The target was NirD, the small subunit of a bacterial nitrite reductase.

Target sequence: MQFSQSIATTWITVCSLEDIIPNTGVCALVNDQQVAIFRVGQDQLYAIDNYDPFSKAYVLSRGIVGDRNGIPKVASPIYKQNFNLKTGECFDDSAVTIRTFAVQLIDNQVQIGLS

Starting antibody Fv, numbered sequentially along each chain: VH: QVQLTESGPGLVAPSQSLSITCTVSGFSLTDYGVHWVRQPPGKGLEWLVVIWSDGDTNYNSALKSRLSISKDNSKSQVFLKMNSLQTDDTAMYYCARGLLMDYWGQGTTLTVSS VL: DIELTQSPATLSVTPGDSVSLSCRASQSVRYYLHWYQQKSHESPRLLIKYASTLMSGIPSRFSGSGSGTDFTLSINSVETEDFGMYFCQQDYSDPYTFGGGTKLEIK

Predicted structure:
């Protein structure tokens, strides 16, 4: 599967920006897919699959947000692998990639893009 | 250069125990997990166990009562123990790196024969 | 355990032919399906990750498709070095499981 971002044809509103504490994540169910949505700083938003392929549990929204050399990342709460929030690539295992989702902020509403 | 190398006893008698070592280079066991996978002669692949970088482990439940995995990060070695060997444990034993098993060792043959 | 069923068991072809190998999962693995090649007397080699992503260094004549329960590995214009065994493997659910394999052999 290619993990490049698709052009979204449908946008689903999931919450307001203020529902996400800065530098944390929340999980939203979008068309039966669990999507982890992270707020980095004031209004930088990233969305990835909530599924952690190492622990095989839907937990990434509970991970620790940080950065590596200015690249935003999340550390899994289970085995602590780090995922690039822009690309979904795992910093700790170069072959591993998780799915990312298009996300946008419109009128203070967080929206997940579907294709 | 990523390499994994298995070493073991080759031939053991039934009811005995097996100890196999996977020695790795080109990556750190503090970064990558390591799996053990076996392949009986002329047959398919069977996943046995993984030890993750933080030391946590997951076993194939069908074999869990007989398997034990451990590692020494400073020596770059992963150890597999298997107790109560039977003739159907005869197989090639491989270690493999990472969640996706993108690098494999050459394998070591175990023959269980009375 | 998630069972992976590969078909056909054997494909006999002439170099230059194009082939497709099937893998079916007993329940959805989403896109967590990977393909390995194993040549005689060698270790398995990861060809394709996540159903369709070609590993670095793998020739472009290999491709993969599918999601959920039905997956296909395709080889466009088989070359002599391609003969051997092909396994699908899933890591969506523990334990990791492999298909029984498809043998690609010269006609």
């Amino acid at each position: 599967m290619q993990f490049s971002q698709s052009i979204a044809t449908t946008w689903i509103t999931v919450c307001s920006l203020e529902d996400i504490i800065p530098n944390t994540g929340v999980c939203a169910l979008v068309n039966d897919q669990q999507v982890a949505i992270f707020r980095v700083g004031q209004d930088q938003l990233y969305a990835i699959d909530n599924y952690d392929p190492f622990s095989k549990a839907y937990v990434l929204s509970r991970g620790i947000v940080g950065d590596r050399n200015g690249i935003p990342k999340v550390a899994s709460p289970i085995y602590k692998q780090n995922f690039n929030l822009k690309t979904g690539e795992c910093f700790d295992d170069s072959a591993v990639t998780i799915r990312t989702f298009a996300v946008q902020l419109i009128d203070n509403q967080v929206q997940i893009g579907l294709s | 250069q990523v390499q994994l190398t298995e070493s073991g006893p080759g031939l053991v008698a039934p009811s005995q125990s097996l100890s196999i070592t996977c020695t790795v280079s080109g990556f750190s066991l503090t970064d990558y997990g390591v799996h053990w996978v076996r392949q009986p002669p002329g047959k398919g692949l069977e996943w046995l166990v993984v030890i993750w970088s933080d030391g946590d482990t997951n076993y194939n439940s069908a074999l869990k009562s007989r398997l034990s995995i451990s590692k020494d990060n400073s020596k770059s070695q992963v150890f597999l123990k298997m107790n109560s060997l039977q003739t159907d444990d005869t197989a090639m034993y491989y270690c493999a790196r990472g969640l996706l098993m993108d690098y494999w060792g050459q394998g070591t043959t175990l023959t269980v024969s009375s | 355990d998630i069972e992976l069923t590969q078909s056909p068991a054997t494909l006999s072809v002439t170099p230059g032919d194009s082939v497709s190998l099937s893998c079916r999962a007993s329940q959805s693995v989403r896109y967590y399906l990977h393909w390995y090649q194993q040549k005689s007397h060698e270790s398995p080699r990861l060809l394709i990750k996540y159903a369709s992503t070609l590993m670095s260094g793998i020739p472009s004549r290999f491709s993969g498709s599918g999601s959920g329960t039905d997956f296909t590995l395709s080889i466009n214009s088989v070359e002599t070095e391609d003969f051997g065994m092909y396994f699908c493997q899933q890591d969506y659910s523990d334990p990791y499981t492999f298909g029984g394999g498809t043998k690609l052999e010269i006609k």

Every structure and every effect on binding described here came from computation and is at best a reasonable guess, since none was measured.

The first design combined H:L99F with L:Y92F (H: and L: mark the antibody's heavy and light chains, and target residues have no prefix). In the starting antibody, which served as the initial reference, H:Leu99 of CDR-H3 lay against Pro53, Phe54 and Val96 and hydrogen-bonded through its backbone to Asp93. L:Tyr92 of CDR-L3 rested on Tyr51, made a backbone hydrogen bond to it, and also bonded to Tyr58.

Predicted binding was essentially unchanged, and the reference stayed. Both phenylalanines kept the inherited packing and backbone bonds, although L:Phe92, lacking a hydroxyl, lost the bond to Tyr58. Elsewhere, the hydrogen bond from H:Asp56 to Tyr79, the contact of H:Asp102 with Ala95 and the salt bridge from L:Asp94 to Lys56 disappeared. The nonpolar patch around H:99 seemed able to accept a ring, though a gain from one swap could have masked a loss from the other.

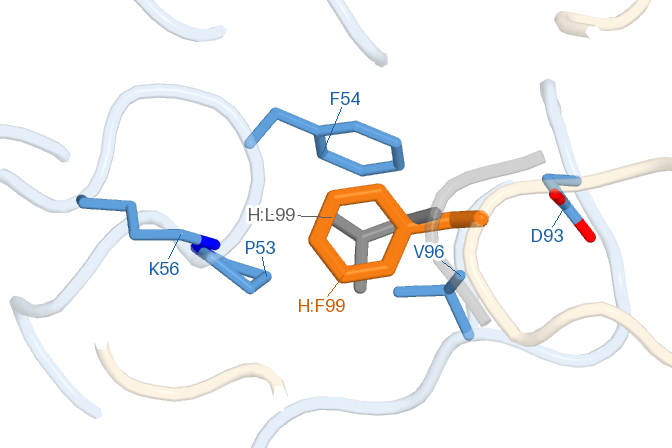
H:L99F near Pro53, Phe54 and Val96, with the old side chain in gray, the new one in orange and target residues in blue. Each close-up shows one of several predicted models, with close polar atoms joined by dashes; the text goes by what most predictions agree on, which may be fewer bonds.

The next design carried L:Y31M and L:D91W. L:Tyr31 of CDR-L1 touched Phe3 and Arg99 and hydrogen-bonded to Asp49, while the backbone of L:Asp91 in CDR-L3 bonded to Lys56.

This pair was predicted to weaken binding greatly and was dropped. No reliable bound arrangement emerged, so the new contacts were unknown. Methionine could not have replaced the tyrosine's hydrogen bond, and tryptophan may have been too bulky for L:91, but the two effects could not be separated.

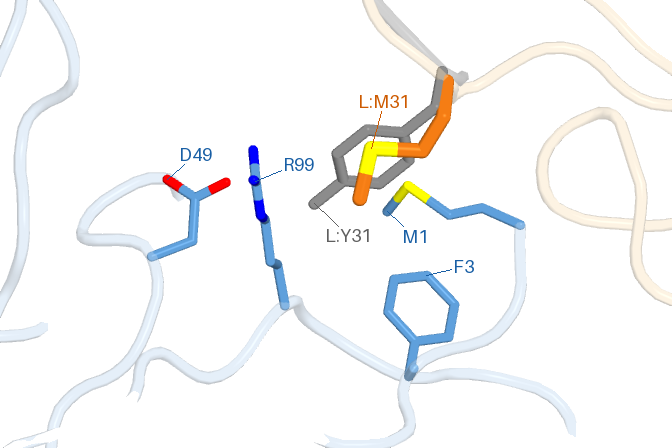
L:Y31M, overlaid on the reference pose, near Phe3, Asp49 and Arg99.

H:G33L added a side chain in CDR-H1, where the glycine had made no consistent contact with the target.

The design was predicted to bind better and became the reference. H:Leu33 settled against Phe54, while Lys56 exchanged its hydrogen bond with the L:Asp91 backbone for one with L:Tyr96. The likely source of the gain was that leucine filled unused space beside an aromatic ring, burying nonpolar surface without bringing in a polar group that needed a partner.

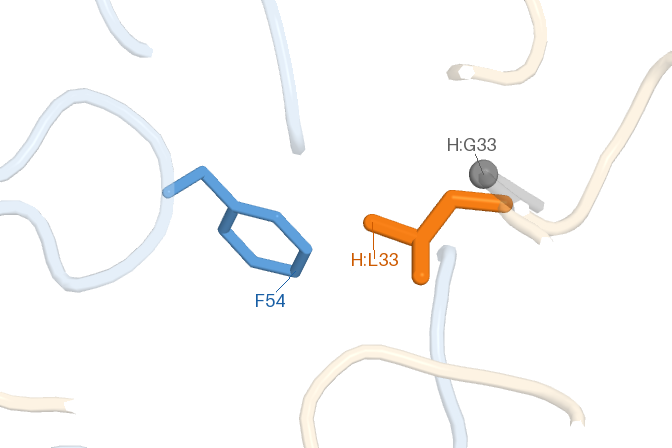
H:G33L beside Phe54.

L:Y31Q and L:Y50L were then made together. In the new reference, L:Tyr31 hydrogen-bonded to Asp49 and to the backbone of Arg99, against which it also leaned. L:Tyr50 of CDR-L2 lay on Thr97 and bonded to its backbone.

The swaps were predicted to be strongly deleterious, left the binder's placement uncertain, and were not kept. Tyrosine offers a broad, flat surface and a hydroxyl held at a fixed distance. Glutamine preserves only the polarity and leucine only the nonpolar bulk, which may have been insufficient at one or both positions.

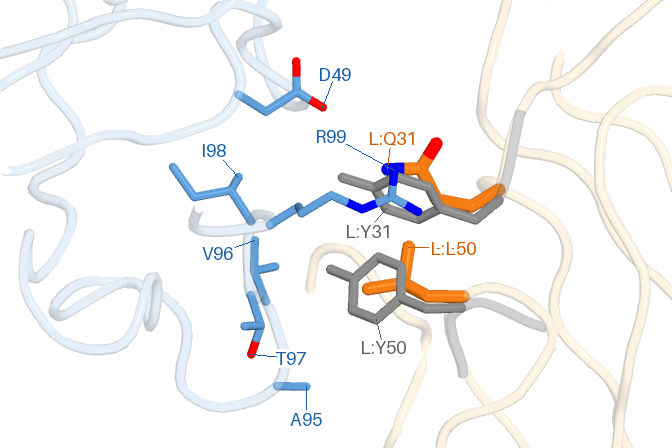
L:Y31Q and L:Y50L, overlaid on the reference pose, near Asp49, Thr97 and Arg99.

Another design paired H:L99D with L:R30Y. H:Leu99 still occupied the patch formed by Pro53, Phe54 and Val96. L:Arg30 of CDR-L1 formed a salt bridge with Asp49, although it also stood near the like-charged Arg99.

Much worse binding was predicted, with no trustworthy model of the complex, and the reference stood. Either swap could have been responsible, as one brought a charge to a nonpolar surface and the other removed the positive partner of Asp49.

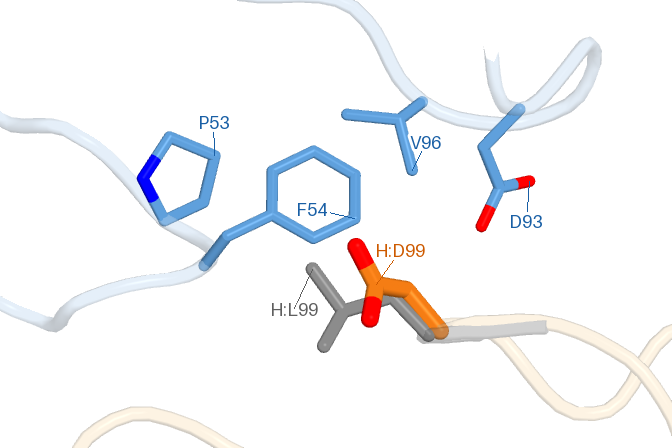
H:L99D, overlaid on the reference pose, near Pro53, Phe54, Asp93 and Val96.

H:R97E reversed a charge at the base of CDR-H3, where the arginine only grazed Ser94.

This single swap was predicted to weaken binding severely and was discarded. The complex could no longer be modelled with confidence, a result that so faint a contact did not explain. Arginine at this position often supports the CDR-H3 loop in antibodies, and it may also have offset the negative charge of H:Asp102 and the target's Asp93, which lay close together.

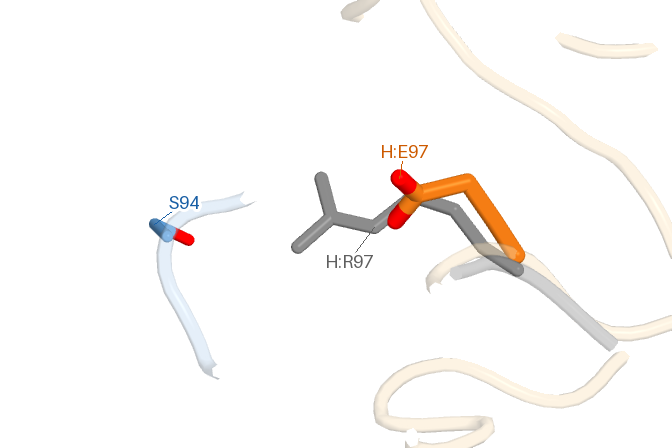
H:R97E, overlaid on the reference pose, beside Ser94.

L:K49S and L:Y50S shortened two adjacent side chains. L:Lys49, a framework residue, hydrogen-bonded to the backbone of Ala95, and L:Tyr50 bonded to the backbone of Thr97 while covering that residue.

The design was predicted to bind far worse and was set aside, having found no dependable position on the target. Serine can form hydrogen bonds, but it was probably too short to reach this stretch of backbone from either site, and it offered little surface in place of the ring.

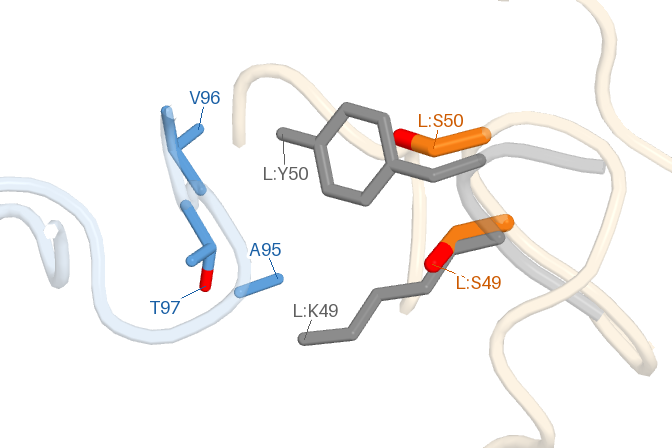
L:K49S and L:Y50S, overlaid on the reference pose, near Ala95, Val96 and Thr97.

H:W52Y and L:Y96W each exchanged one aromatic residue for another. H:Trp52 of CDR-H2 contacted Phe54 and Tyr79, while L:Tyr96 of CDR-L3 lay along Lys56 and hydrogen-bonded to it.

The combination was predicted to strengthen binding, and both swaps entered the reference. H:Tyr52 stayed against Tyr79 and traded its packing with Phe54 for a hydrogen bond to that residue's backbone. L:Trp96 remained against Lys56 without the hydrogen bond. The gain may have come from the new backbone bond, from a broader ring beside the lysine, or from both.

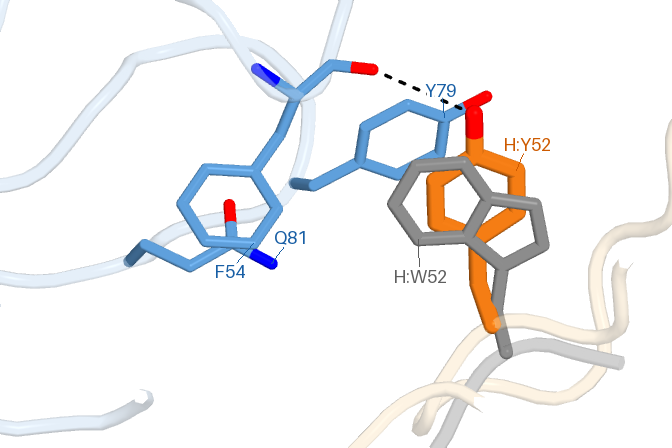
H:W52Y near Phe54, Tyr79 and Gln81.

L:D91M replaced an aspartate that by now made only glancing contact with Tyr51 and Lys56.

The swap was predicted to be deleterious and was not retained. Methionine touched the same residues just as lightly, and H:Tyr52 picked up contact with Phe54, so the contacts did not account for the decline. A negative charge near Lys56 may have been useful even without a direct salt bridge, or the small aspartate may have fitted better within the antibody.

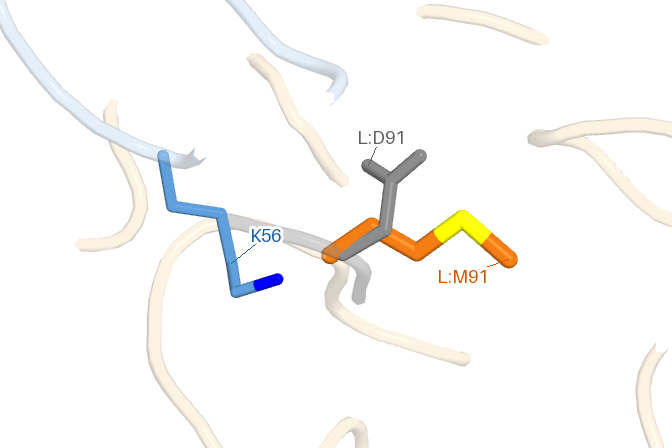
L:D91M beside Lys56.

H:Y32F was combined with H:D56S. H:Tyr32 of CDR-H1 rested on Asp93 and hydrogen-bonded to Ser94, including its backbone. H:Asp56 of CDR-H2 lay against Tyr79 and hydrogen-bonded to it.

The predicted effect was neutral, leaving the reference in place. H:Phe32 kept the contact with Asp93 but lost the bonds to Ser94, H:Ser56 scarcely reached Tyr79, and L:Arg30 came near the like-charged Arg99. The lost hydrogen bonds apparently contributed little, as is common when water can satisfy the same groups.

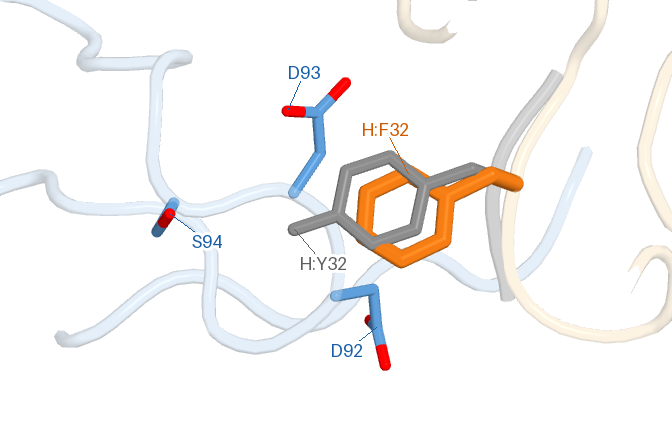
H:Y32F near Asp92, Asp93 and Ser94.

The following design carried H:Y52E and L:D94A. H:Tyr52 bonded to the backbone of Phe54 and contacted Tyr79, while L:Asp94 of CDR-L3 sat against Lys56 in a salt bridge.

Binding was predicted to weaken sharply, and neither swap was kept. The antibody shifted on the target, leaving H:Glu52 brushing Ile71, L:Ala94 without a lasting partner, and H:Asp56 no longer bonded to Tyr79. Because the first design had lost the same salt bridge at no net cost, replacing the ring with a charge was the likelier cause, although this was not tested alone.

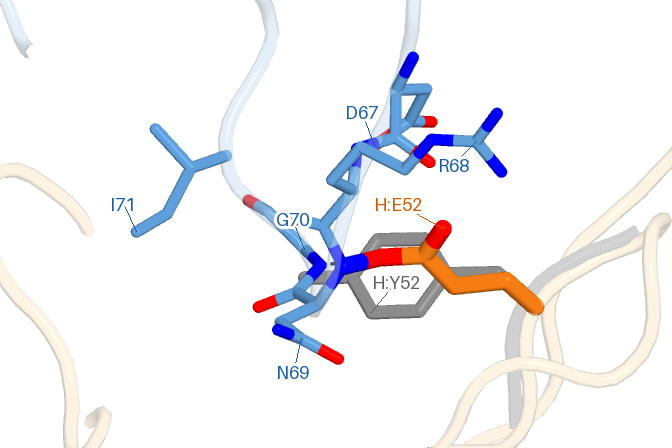
H:Y52E, with the two binders superimposed, alongside the target segment from Asp67 to Ile71.

H:L99D was next made by itself, replacing the leucine that touched Pro53, Phe54 and Val96 and bonded through its backbone to Asp93.

It was predicted to bind much worse, so the leucine stayed. H:Asp99 kept the backbone bond and the contact with Phe54 but lost Pro53 and Val96. Stripping water from a carboxylate on a nonpolar patch, close to the acidic Asp93, was probably costly. This swap alone could therefore have accounted for the earlier result with L:R30Y, whose own effect remained unknown.

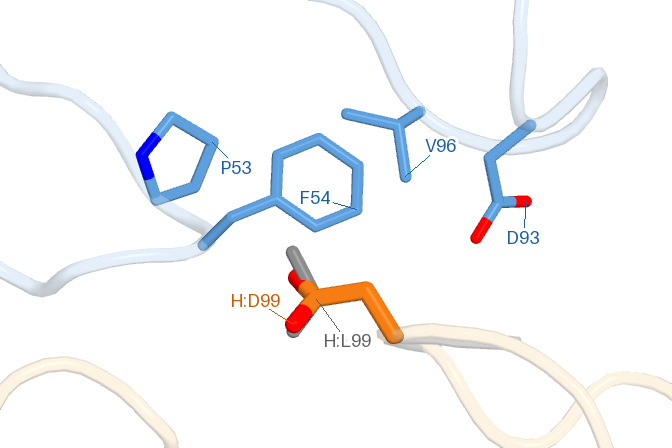
H:L99D near Pro53, Phe54, Asp93 and Val96.

H:Y32L removed both the ring and the hydroxyl of the tyrosine that rested on Asp93 and bonded to Ser94.

Predicted binding hardly moved, and the reference was retained. Like phenylalanine before it, leucine kept the contact with Asp93 and gave up the bonds to Ser94. A moderately large side chain seemed to be enough here, whether aromatic or not.

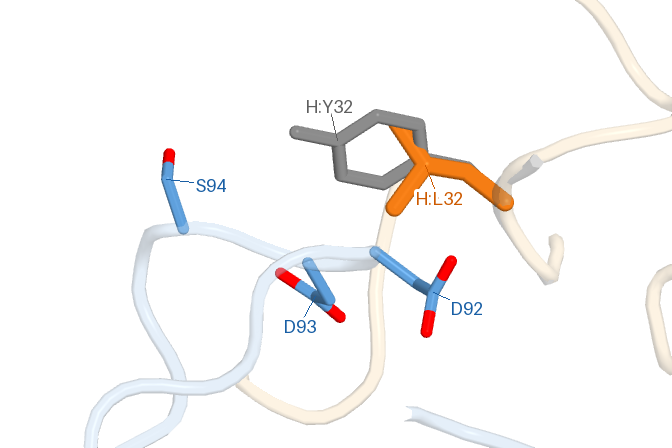
H:Y32L near Asp92, Asp93 and Ser94.

H:D31S and H:D54G replaced two aspartates that were only marginally in touch with the target, H:Asp31 of CDR-H1 with Asp92 and H:Asp54 of CDR-H2 with Tyr79.

This design was predicted to bind better and took over as the reference. H:Ser31 hydrogen-bonded to the backbone of Asp92, whereas H:Gly54 made no regular contact. H:Tyr52 gained packing against Phe54, and H:Asp56 lost its hydrogen bond to Tyr79. A neutral hydrogen-bonding group plausibly suited the acidic Asp92 and Asp93 better than another carboxylate did, but the glycine may have shared the credit by letting CDR-H2 settle differently.

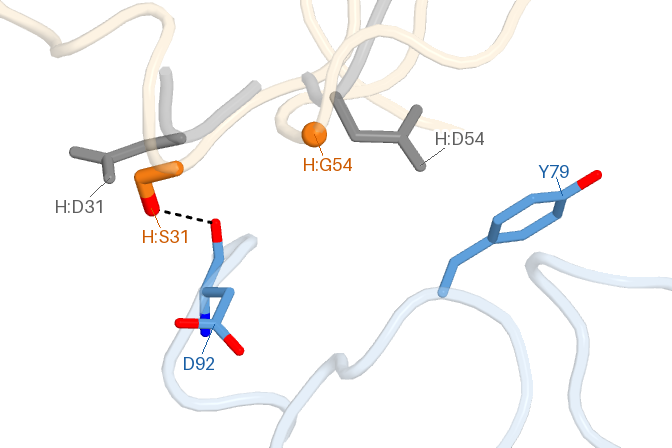
H:D31S and H:D54G near Asp92 and Tyr79.

H:L100M changed the CDR-H3 leucine that lay against Ala95.

The swap was predicted to be neutral and was not adopted. Methionine touched Val96 as well as Ala95, but the extra contact may have been offset by the cost of ordering a more flexible side chain.

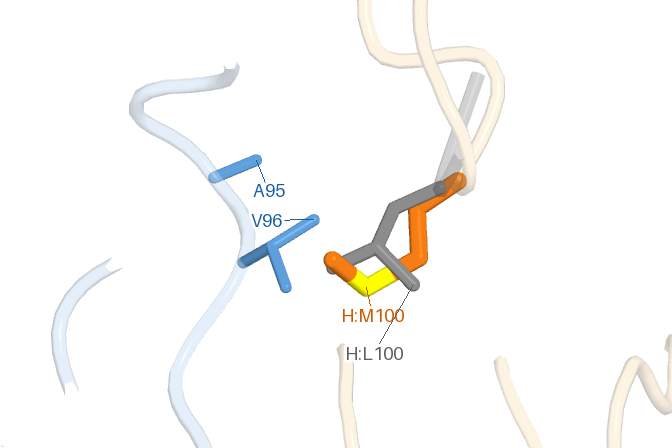
H:L100M beside Ala95 and Val96.

H:L99Y put a tyrosine in place of the leucine lying among Pro53, Phe54 and Val96.

The prediction was for much weaker binding, and the reference held. H:Tyr99 kept the packing and the backbone bond to Asp93, and even added hydrogen bonds to Lys56 and the backbone of Pro53. H:Leu100 also reached Val96, and L:Tyr31 bonded to the backbone of Arg99. However, H:Ser31 lost its bond to Asp92 and H:Tyr32 its bonds to Ser94, the latter having seemed dispensable before. Since phenylalanine had been tolerated in an earlier design, the hydroxyl was the likely problem. Burying it, or making room for it beside the added H:Leu33, may have cost more than its new bonds returned.

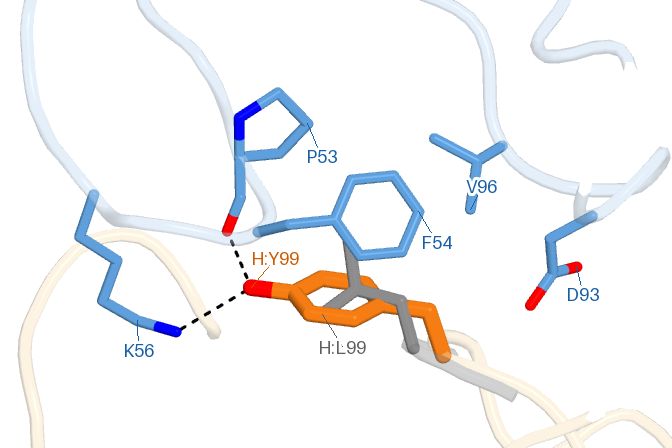
H:L99Y near Pro53, Phe54, Lys56, Asp93 and Val96.

H:D56W enlarged the CDR-H2 aspartate that still lay against Tyr79.

The design was predicted to bind about as well as the reference, which was kept. Tryptophan contacted Tyr79 and found no other partner. Together with the earlier serine, this suggested a peripheral position where size and charge mattered little.

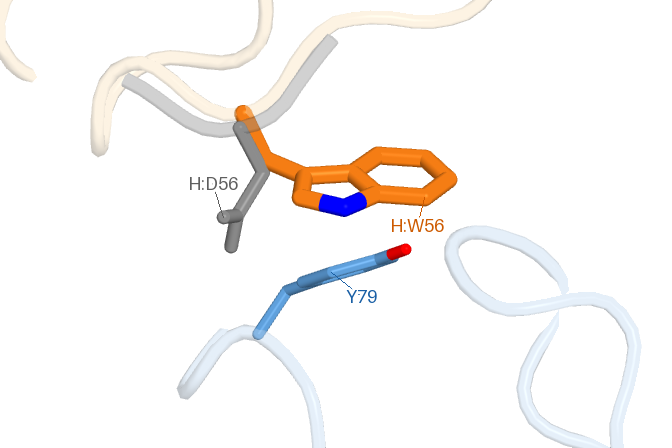
H:D56W beside Tyr79.

The best design overall thus carried H:D31S, H:G33L, H:W52Y, H:D54G and L:Y96W. It was predicted to bind far better than the starting antibody, and its interface was modelled with confidence.

Final sequence: VH: QVQLTESGPGLVAPSQSLSITCTVSGFSLTSYLVHWVRQPPGKGLEWLVVIYSGGDTNYNSALKSRLSISKDNSKSQVFLKMNSLQTDDTAMYYCARGLLMDYWGQGTTLTVSS VL: DIELTQSPATLSVTPGDSVSLSCRASQSVRYYLHWYQQKSHESPRLLIKYASTLMSGIPSRFSGSGSGTDFTLSINSVETEDFGMYFCQQDYSDPWTFGGGTKLEIK

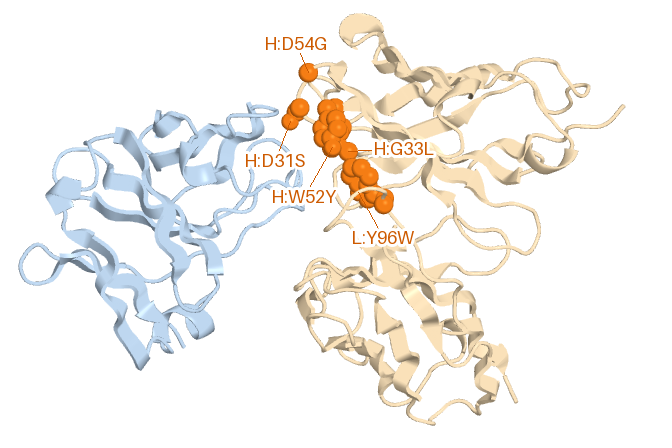
The whole final complex, with the target in pale blue, the binder in pale orange and the side chains that differ from the start as orange spheres.

The predictions favored, above all, nonpolar cover for Pro53, Phe54 and Val96. That meant leucine at H:33 and leucine, or possibly phenylalanine, at H:99, where aspartate and tyrosine were both to be avoided. Beside this core they favored a ring at H:52 next to Phe54 and Tyr79, with tyrosine there and tryptophan at L:96, against Lys56, as the preferred pair. Near the acidic Asp92 and Asp93 they favored keeping H:Arg97 and avoiding added negative charge, with serine at H:31 doing well in combination with glycine at H:54.

On the light chain, the predictions favored keeping long or aromatic hydrogen-bonding side chains, with L:Arg30 and L:Tyr31 facing Asp49, and L:Lys49 and L:Tyr50 reaching the backbone of Ala95 and Thr97, although these were only ever changed in paired swaps. They also preferred aspartate to methionine at L:91 and gave no reason to remove L:Asp94, the other acid near Lys56. H:32, H:56 and H:100 tolerated the swaps tried, as did L:92 when its ring was preserved. Extra contacts alone did not ensure better predicted binding, which appeared to depend more on keeping polar groups off the nonpolar core and placing charges where they suited their neighbors.